Target, a cyclic nucleotide-binding domain-containing protein from Alphaproteobacteria: MKLPLPVDQFIRHQPRLVISQGLPVISAGIATDQAYYLMSGKAKDISASRVKKAFDAGDMISFVAFLALDSYATDVIAKTRCEVLAIPRHVIEDQWGSEDIASWVFACSMASDVVKKQNPTMVDYVK

Starting minibinder, 63 residues: MSIKEELKIQDKMARKFLRALYVEENGEDAKNDPEAKKFIDEIVAEHMPKFEERLKEREKKAQ

Folding the sequences together gives this model.
Amino acid sequence: MKLPLPVDQFIRHQPRLVISQGLPVISAGIATDQAYYLMSGKAKDISASRVKKAFDAGDMISFVAFLALDSYATDVIAKTRCEVLAIPRHVIEDQWGSEDIASWVFACSMASDVVKKQNPTMVDYVK
Amino acid sequence: MSIKEELKIQDKMARKFLRALYVEENGEDAKNDPEAKKFIDEIVAEHMPKFEERLKEREKKAQ
């Protein structure tokens, strides 16, 4: 998912990860303390019960889960060699809140409703 | 800008954002899902009155 914010303003100082093809970019159960931005390569969400999701360079990976859940719910696997930025939650919140704090609160609430309505079994993990 | 104009802008932004969230959760094939409109309408109807209340409270404090 593309962020509605200028990415260049906050990605320059974030930790960069290099993930080999076939290895996890995100493992299910990992806390949503960091958002993951795909700098290069391709990644895919592997879910036994859901439509496969694909990510390309410029996407935030599983951003709905970052907004809505306290832990990532699915594995995301590097389809090719990937370079990924791990962005701390507070960096995103601060950049988002610099425009309007109500927009961040509503973004998180709307994402929570999307997850709850599409995945009733995940209600206990919704923030 | 008036509260009415802010509400129109926020409604448009919320619907655009909700569609992106819906596609992210349901996959790329969901871009043309006719049920997406019903889903988004329901969420907007729940959240926009709360946003309007916050704008009115902000305006009162500014007076």

The site is a largely helical surface of the target. Its nonpolar residues include M1, V64, L67, W96, F106, A107, M110, A111 and V114, and its polar residues include K53, D100, D113, K117 and Q118. The binder meets it with helices 1 and 3. All structures and effects described here are computed, and none has been confirmed by experiment. Each variant is compared with the parent sequence, the best design up to that point. Substitutions always refer to the binder.

The first variant combines E24K and E42A. Binder E24, in helix 1, lies against target V64 and hydrogen-bonds with K53 and the S62 backbone, while E42, in helix 3, only grazes target K117. If both substitutions are applied, predicted binding goes down. No reliable complex emerges. Lysine cannot accept hydrogen bonds as a carboxylate does, which may matter at position 24, but the two changes are not separated.

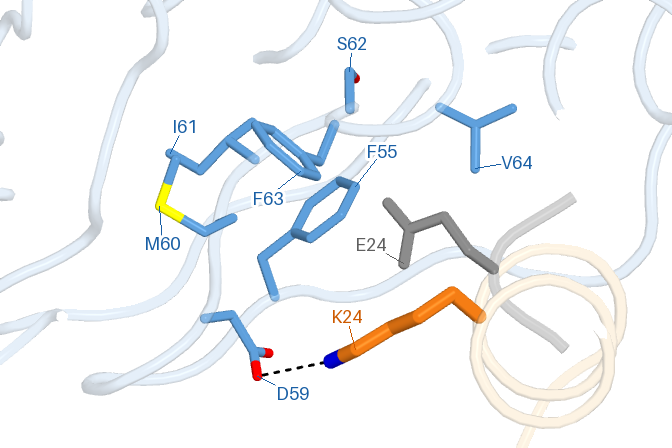
E24K near target S62, F63 and V64, with the old side chain in gray, the new one in orange and target residues in blue. Dashes in these pictures mark polar contacts in a single prediction; the text counts only contacts that most of the models share.

F39L changes a helix 3 residue that rests on target V114, K117 and Q118. It renders the binder far more potent in the prediction and enters the parent sequence. Leucine keeps K117 and Q118 but gives up V114. Elsewhere, binder Q10 reaches target D100 and I101, A14 moves from M110 to I101, and E25 leaves V114 and Q118. These distant shifts suggest that the smaller side chain lets the whole binder settle differently.

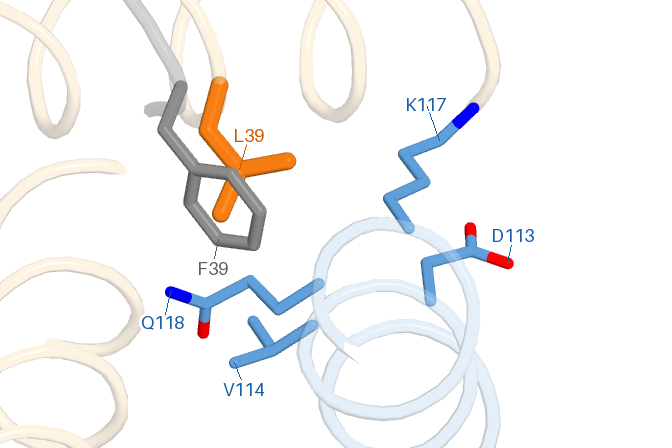
F39L beside target V114, K117 and Q118.

L18E, L21I, Y22W and E24R all fall in helix 1. In the parent, L18 touches target M110, L21 sits among M1, V64 and A111, Y22 meets Q118, and E24 contacts V64 and bonds to the M1 backbone. This variant is predicted to bind much less avidly than the parent. Its placement is too uncertain to assign contacts. A charge beside target M110 and the loss of the binder's E24 carboxylate are both plausible causes.

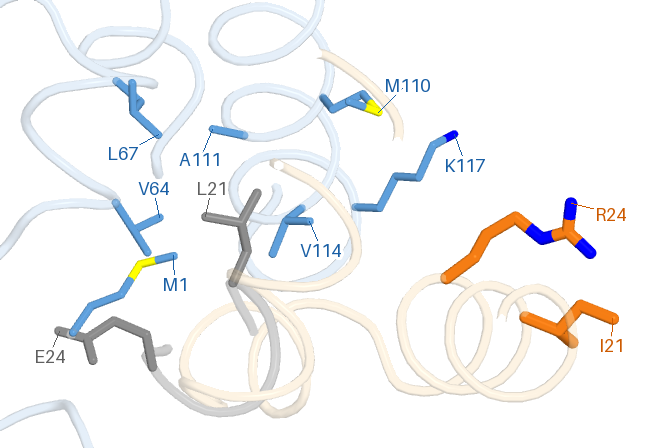
E24R and L21I superimposed on the parent pose, near target M1, V64, A111 and V114.

The next variant carries F17L, L21R, L39H and K50S. Binder F17 contacts target M1, W96, A107 and M110, next to L21 on M1, V64 and A111. Binder L39 meets target K117 and Q118, and K50 lies on F106. With these substitutions in place, the modelled binder falls far short of the parent and finds no dependable orientation. Arginine at 21 would put a charge on a nonpolar patch, although any of the changes could contribute.

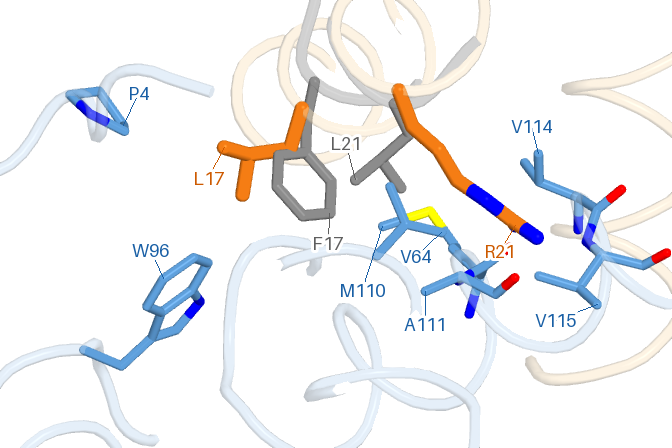
F17L and L21R overlaid on the parent pose, near target V64, W96, M110 and A111.

N26S shortens a helix 1 side chain that hydrogen-bonds to target Q118. With it, the predicted hold on the target loosens. Serine hardly reaches Q118, and binder H47 loses its hydrogen bond to target S109. New contacts from binder L21 to target M110, and from E25 to V114 and N119, apparently do not compensate. Position 26 may need the reach of a longer polar group.

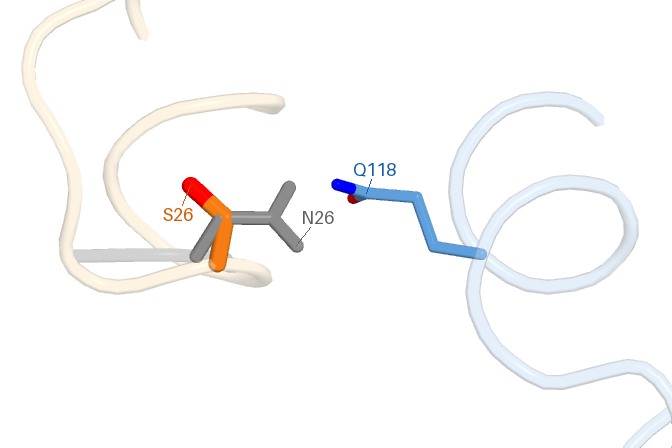
N26S beside target Q118.

L21K, E42D, E46D and F51E are tested together. Binder L21 occupies the patch at target M1, V64 and A111. Both glutamates form salt bridges with target K117, with E46 also close to the like-charged D113, and binder F51 covers target D100, I101 and F106. The computed verdict is strongly detrimental, and no trustworthy binding mode remains. Two hydrophobic contact residues become charged while both acids shorten, so several causes are possible.

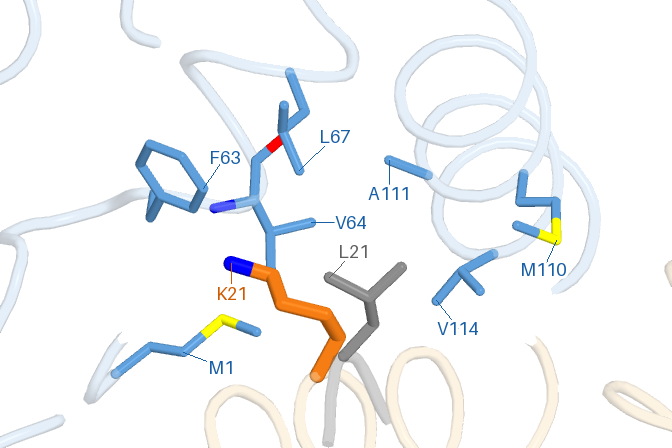
L21K placed on the parent pose, among target M1, V64, A111 and V114.

R54N affects a helix 3 arginine that lies against target F106. If it is applied alone, binding is expected to drop. Asparagine makes only marginal contact with the ring, although binder L21 gains target M110 and H47 gains a hydrogen bond to D113. In this background, the long arginine side chain probably covers F106 in a way that asparagine cannot.

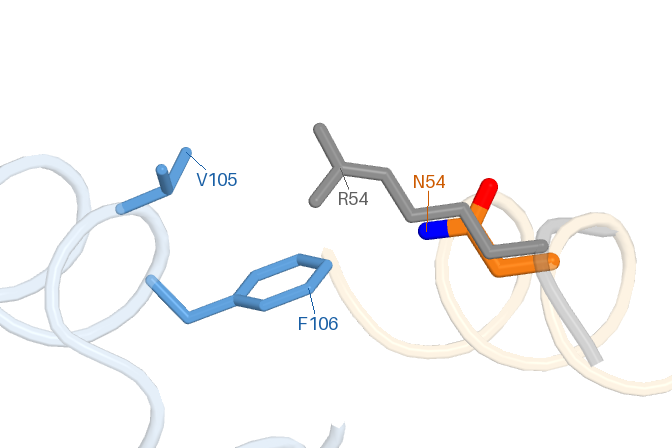
R54N near target V105 and F106.

F17Y, E24Y, K50R and F51N span both contact helices. Binder F17 lies against target M1, W96, A107 and M110, and E24 touches V64 and bonds to the M1 backbone. Binder K50 and F51 share target F106, with F51 also on D100 and I101. The set renders the binder much less potent in the model, which cannot place it with confidence. Removing the carboxylate at 24 or adding polarity at 17 and 51 could each be responsible.

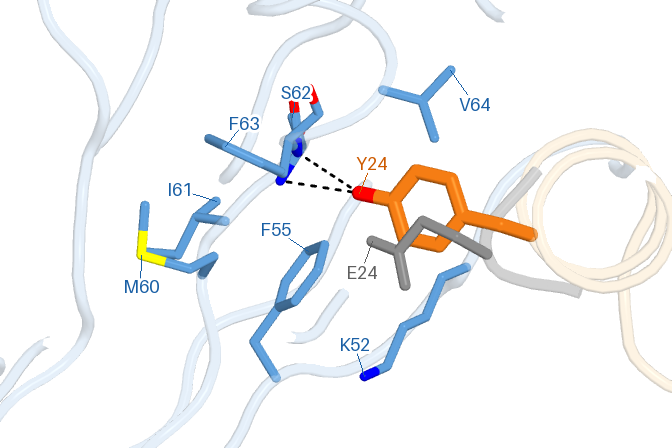
E24Y near target F55, S62, F63 and V64.

A14W and E25L enlarge one helix 1 residue and remove the charge from another. Binder A14 touches target I101, while E25 forms salt bridges with target R50 and K53 and contacts V64. This variant is predicted to bind more avidly, and it becomes the parent sequence. W14 lies across target F106 and M110, and L25 meets V64, V114 and V115. Binder F17 adds target L67 and E24 bonds to the F63 backbone, while Q10 disengages. Added nonpolar burial seems to outweigh the lost salt bridges, though neither substitution can be credited alone.

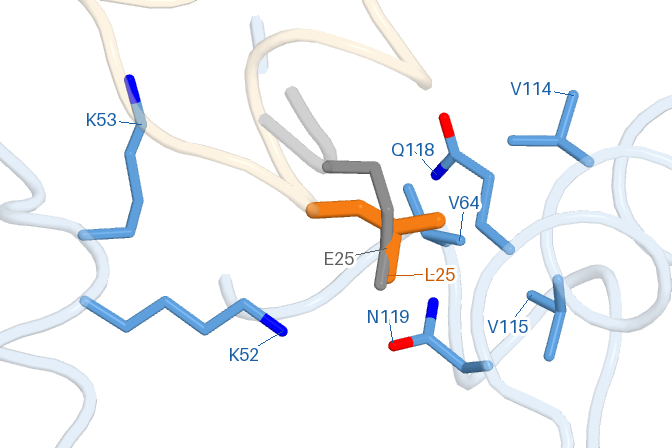
E25L near target K53, V64, V114 and V115.

L21A trims the leucine that sits among target M1, V64 and A111. With it in place, the binder is predicted to underperform the parent by a wide margin. Alanine only brushes M1, V64 and V114. Binder F17 also loses target M110 and H47 loses F106, while W14 gains A107 and A20 gains M1. This isolated change suggests that the patch needs filling with nonpolar bulk, consistent with the earlier variants carrying lysine or arginine here.

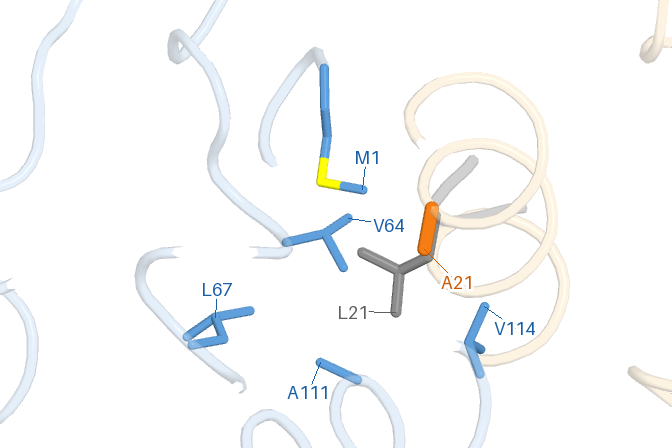
L21A among target M1, V64, A111 and V114.

Another variant combines E24R, E28I, I43E and R54F. Binder E24 now bonds to the backbone of target M1, F63 and V64, whereas E28, in helix 2, has no lasting contact. Binder I43 rests on target M110, D113 and V114, and R54 pairs with D100 and touches A102. With these changes, the computed hold weakens sharply and the arrangement of the complex becomes uncertain. Arginine probably cannot replace the backbone bonds at 24, and glutamate at 43 would face the acidic target D113.

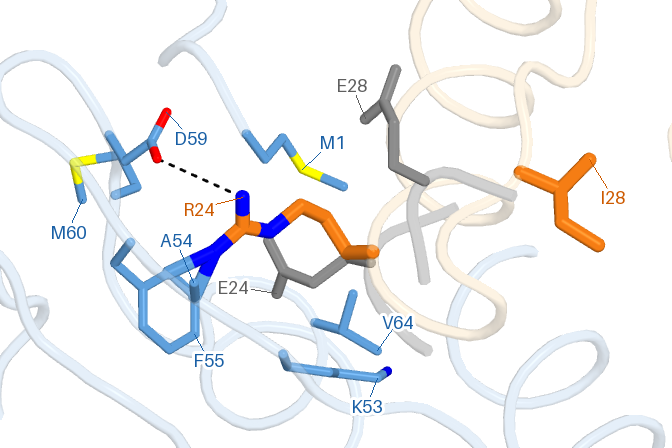
E24R and E28I near target M1, K53, F55 and V64.

Y22F, N26Q, F51V and R54N alter both ends of the interface. Binder Y22 touches target Q118 and N26 hydrogen-bonds to it, while F51 lies on target F106 and R54 contacts A102 and forms a salt bridge with D100. The computed verdict is beneficial, and all four pass into the parent sequence. F22 turns to target V114, Q26 lies against Q118, V51 keeps F106, and N54 touches F106 and hydrogen-bonds to D100. Binder W14 adds target S103 and A107, and L21 adds V114, although F17 loses M110 and L25 loses V114 and V115. Since R54N alone was unfavorable earlier, either the new surroundings suit it or the other substitutions offset its cost.

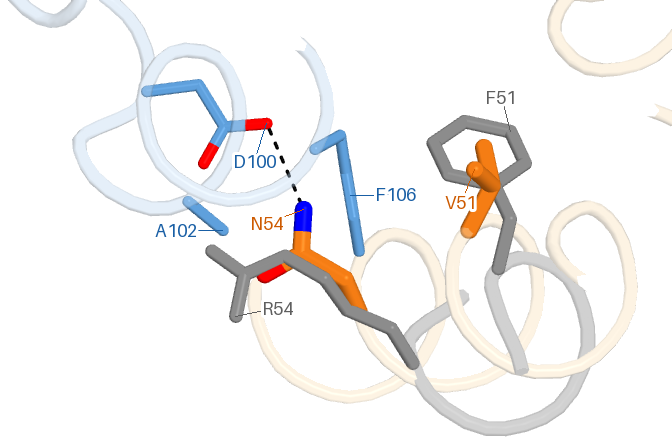
R54N and F51V near target D100, A102 and F106.

E57A removes a helix 3 charge that has no persistent target contact. If it is applied, predicted binding stays flat, and the parent is retained. Alanine is equally disengaged. Binder Q26 gains a hydrogen bond to target Q118 and E24 loses its backbone bond to K53, with no evident net effect.

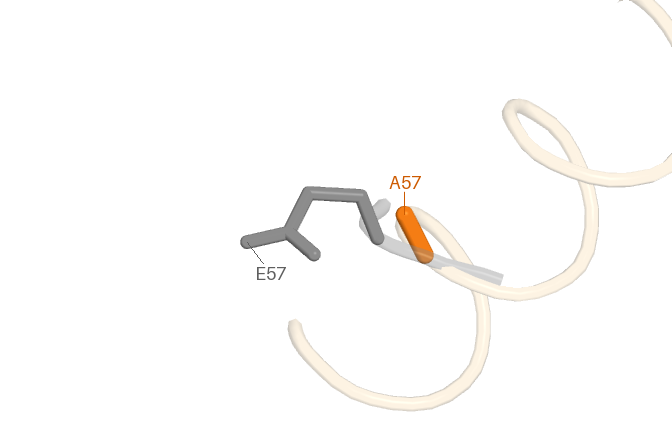
E57A, with no target residue close enough to be drawn.

E24R, E42D, I43V and R58W each replace a contact residue. Binder E24 bonds to target K53 and the backbone of M1, F63 and V64, and I43 spans M110, D113, V114 and K117. Binder E42 and R58 form salt bridges with target K117 and D100, respectively. The combination renders the binder far less potent in the prediction, with no credible docked arrangement. Loss of the E24 carboxylate is again a candidate cause, but both salt bridges and the packing at 43 are also put at risk.

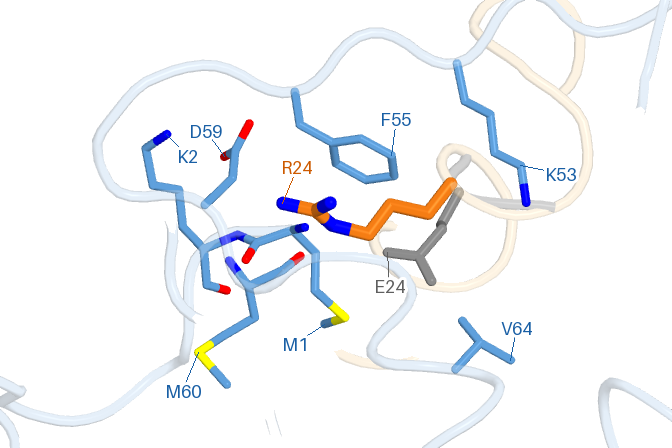
E24R superimposed on the parent pose, near target M1, K53, F55 and V64.

F17L, now on its own, replaces the ring that touches target M1, L67, W96 and A107. The variant is expected to bind about as well as the parent, which is kept. Leucine retains W96 and A107 but not M1 or L67, and binder Q26 gains a hydrogen bond to target Q118. An aliphatic side chain appears sufficient here, at least in this background.

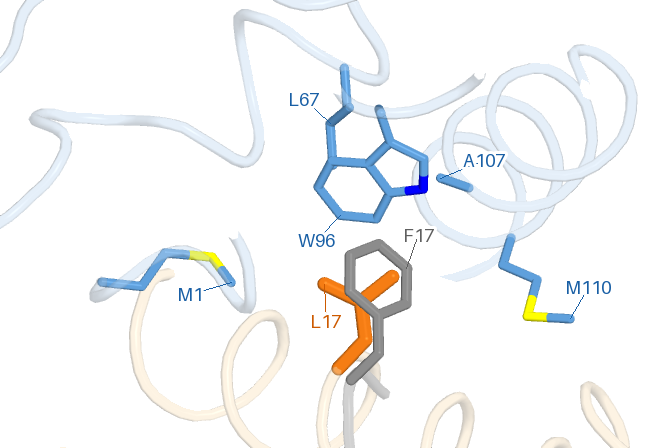
F17L among target M1, L67, W96 and A107.

N32T, in helix 2, is paired with E57A; neither original residue consistently touches the target. With both in place, the modelled binder matches the parent and does not replace it. The new residues also stay clear of the target, which probably explains the neutral result. Binder Q26 trades packing for a hydrogen bond with target Q118, and E24 loses its backbone bond to K53.

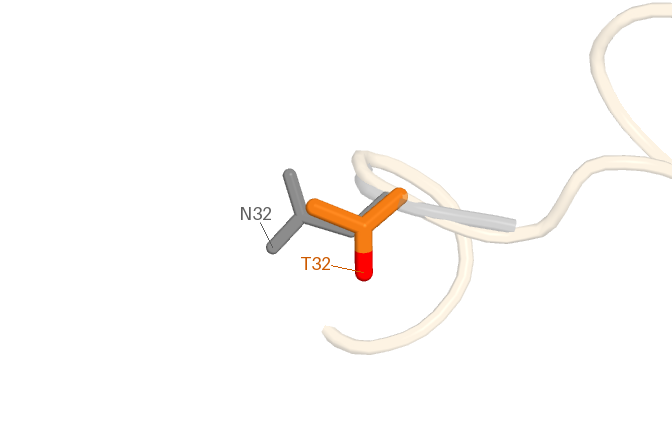
N32T, with no target residue near enough to be shown.

H47D changes a helix 3 histidine that hydrogen-bonds to target S109 and lies against M110. With it, the predicted hold is essentially unchanged, and the parent stands. Aspartate keeps M110 but loses the S109 bond and sits near the like-charged D113. Binder W14 also loses target S103, and K50 loses F106. The contacts do not explain why these changes cost so little.

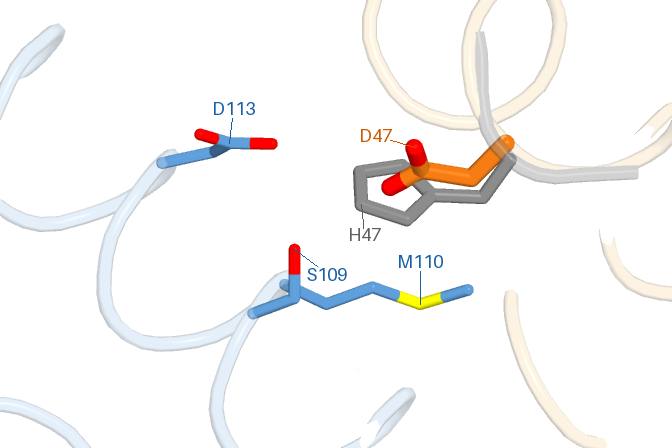
H47D beside target S109, M110 and D113.

The best design overall carries A14W, Y22F, E25L, N26Q, F39L, F51V and R54N. It is predicted to bind far better than the starting sequence, with a confidently modelled interface.

Final sequence: MSIKEELKIQDKMWRKFLRALFVELQGEDAKNDPEAKKLIDEIVAEHMPKVEENLKEREKKAQ

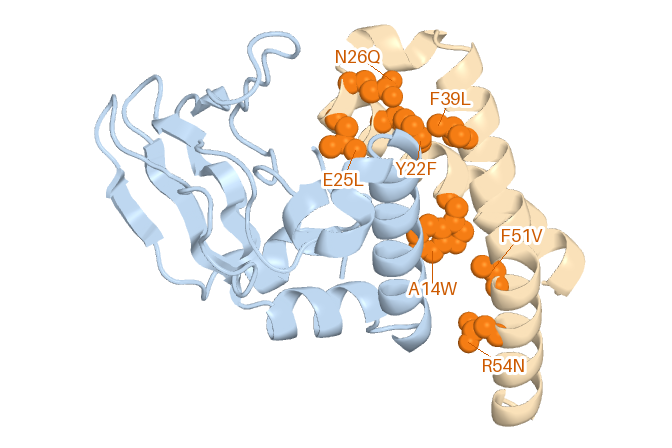
The final complex, with the target in pale blue, the binder in pale orange and side chains that differ from the start as orange spheres.

The predictions favor a continuous hydrophobic face on binder helix 1. Leucine at 21, against target M1, V64, A111 and V114, has the clearest support. Tryptophan at 14, over target F106 and M110, and leucine at 25, by V64, are favored as a pair. Position 17 accepts phenylalanine or leucine against target W96 and A107, and L18 and F22 extend the face to M110 and V114. Glutamate at 24 bonds to the target backbone at M1, F63 and V64. Every variant replacing it fares worse, although none changes it alone. Position 26 appears to suit an amide long enough to reach target Q118.

On binder helix 3, the predictions strongly favor leucine over phenylalanine at 39, beside target K117. I43 covers target M110 and V114, and K50, V51 and N54 surround F106. Salt bridges from binder E42 to target K117 and from R58 to D100 flank this surface, though their individual worth is untested. Binder positions 32, 47 and 57 tolerate the substitutions tried. The predictions argue against shrinking L21, shortening position 26 to serine and, less directly, replacing E24 or putting charges on the nonpolar face.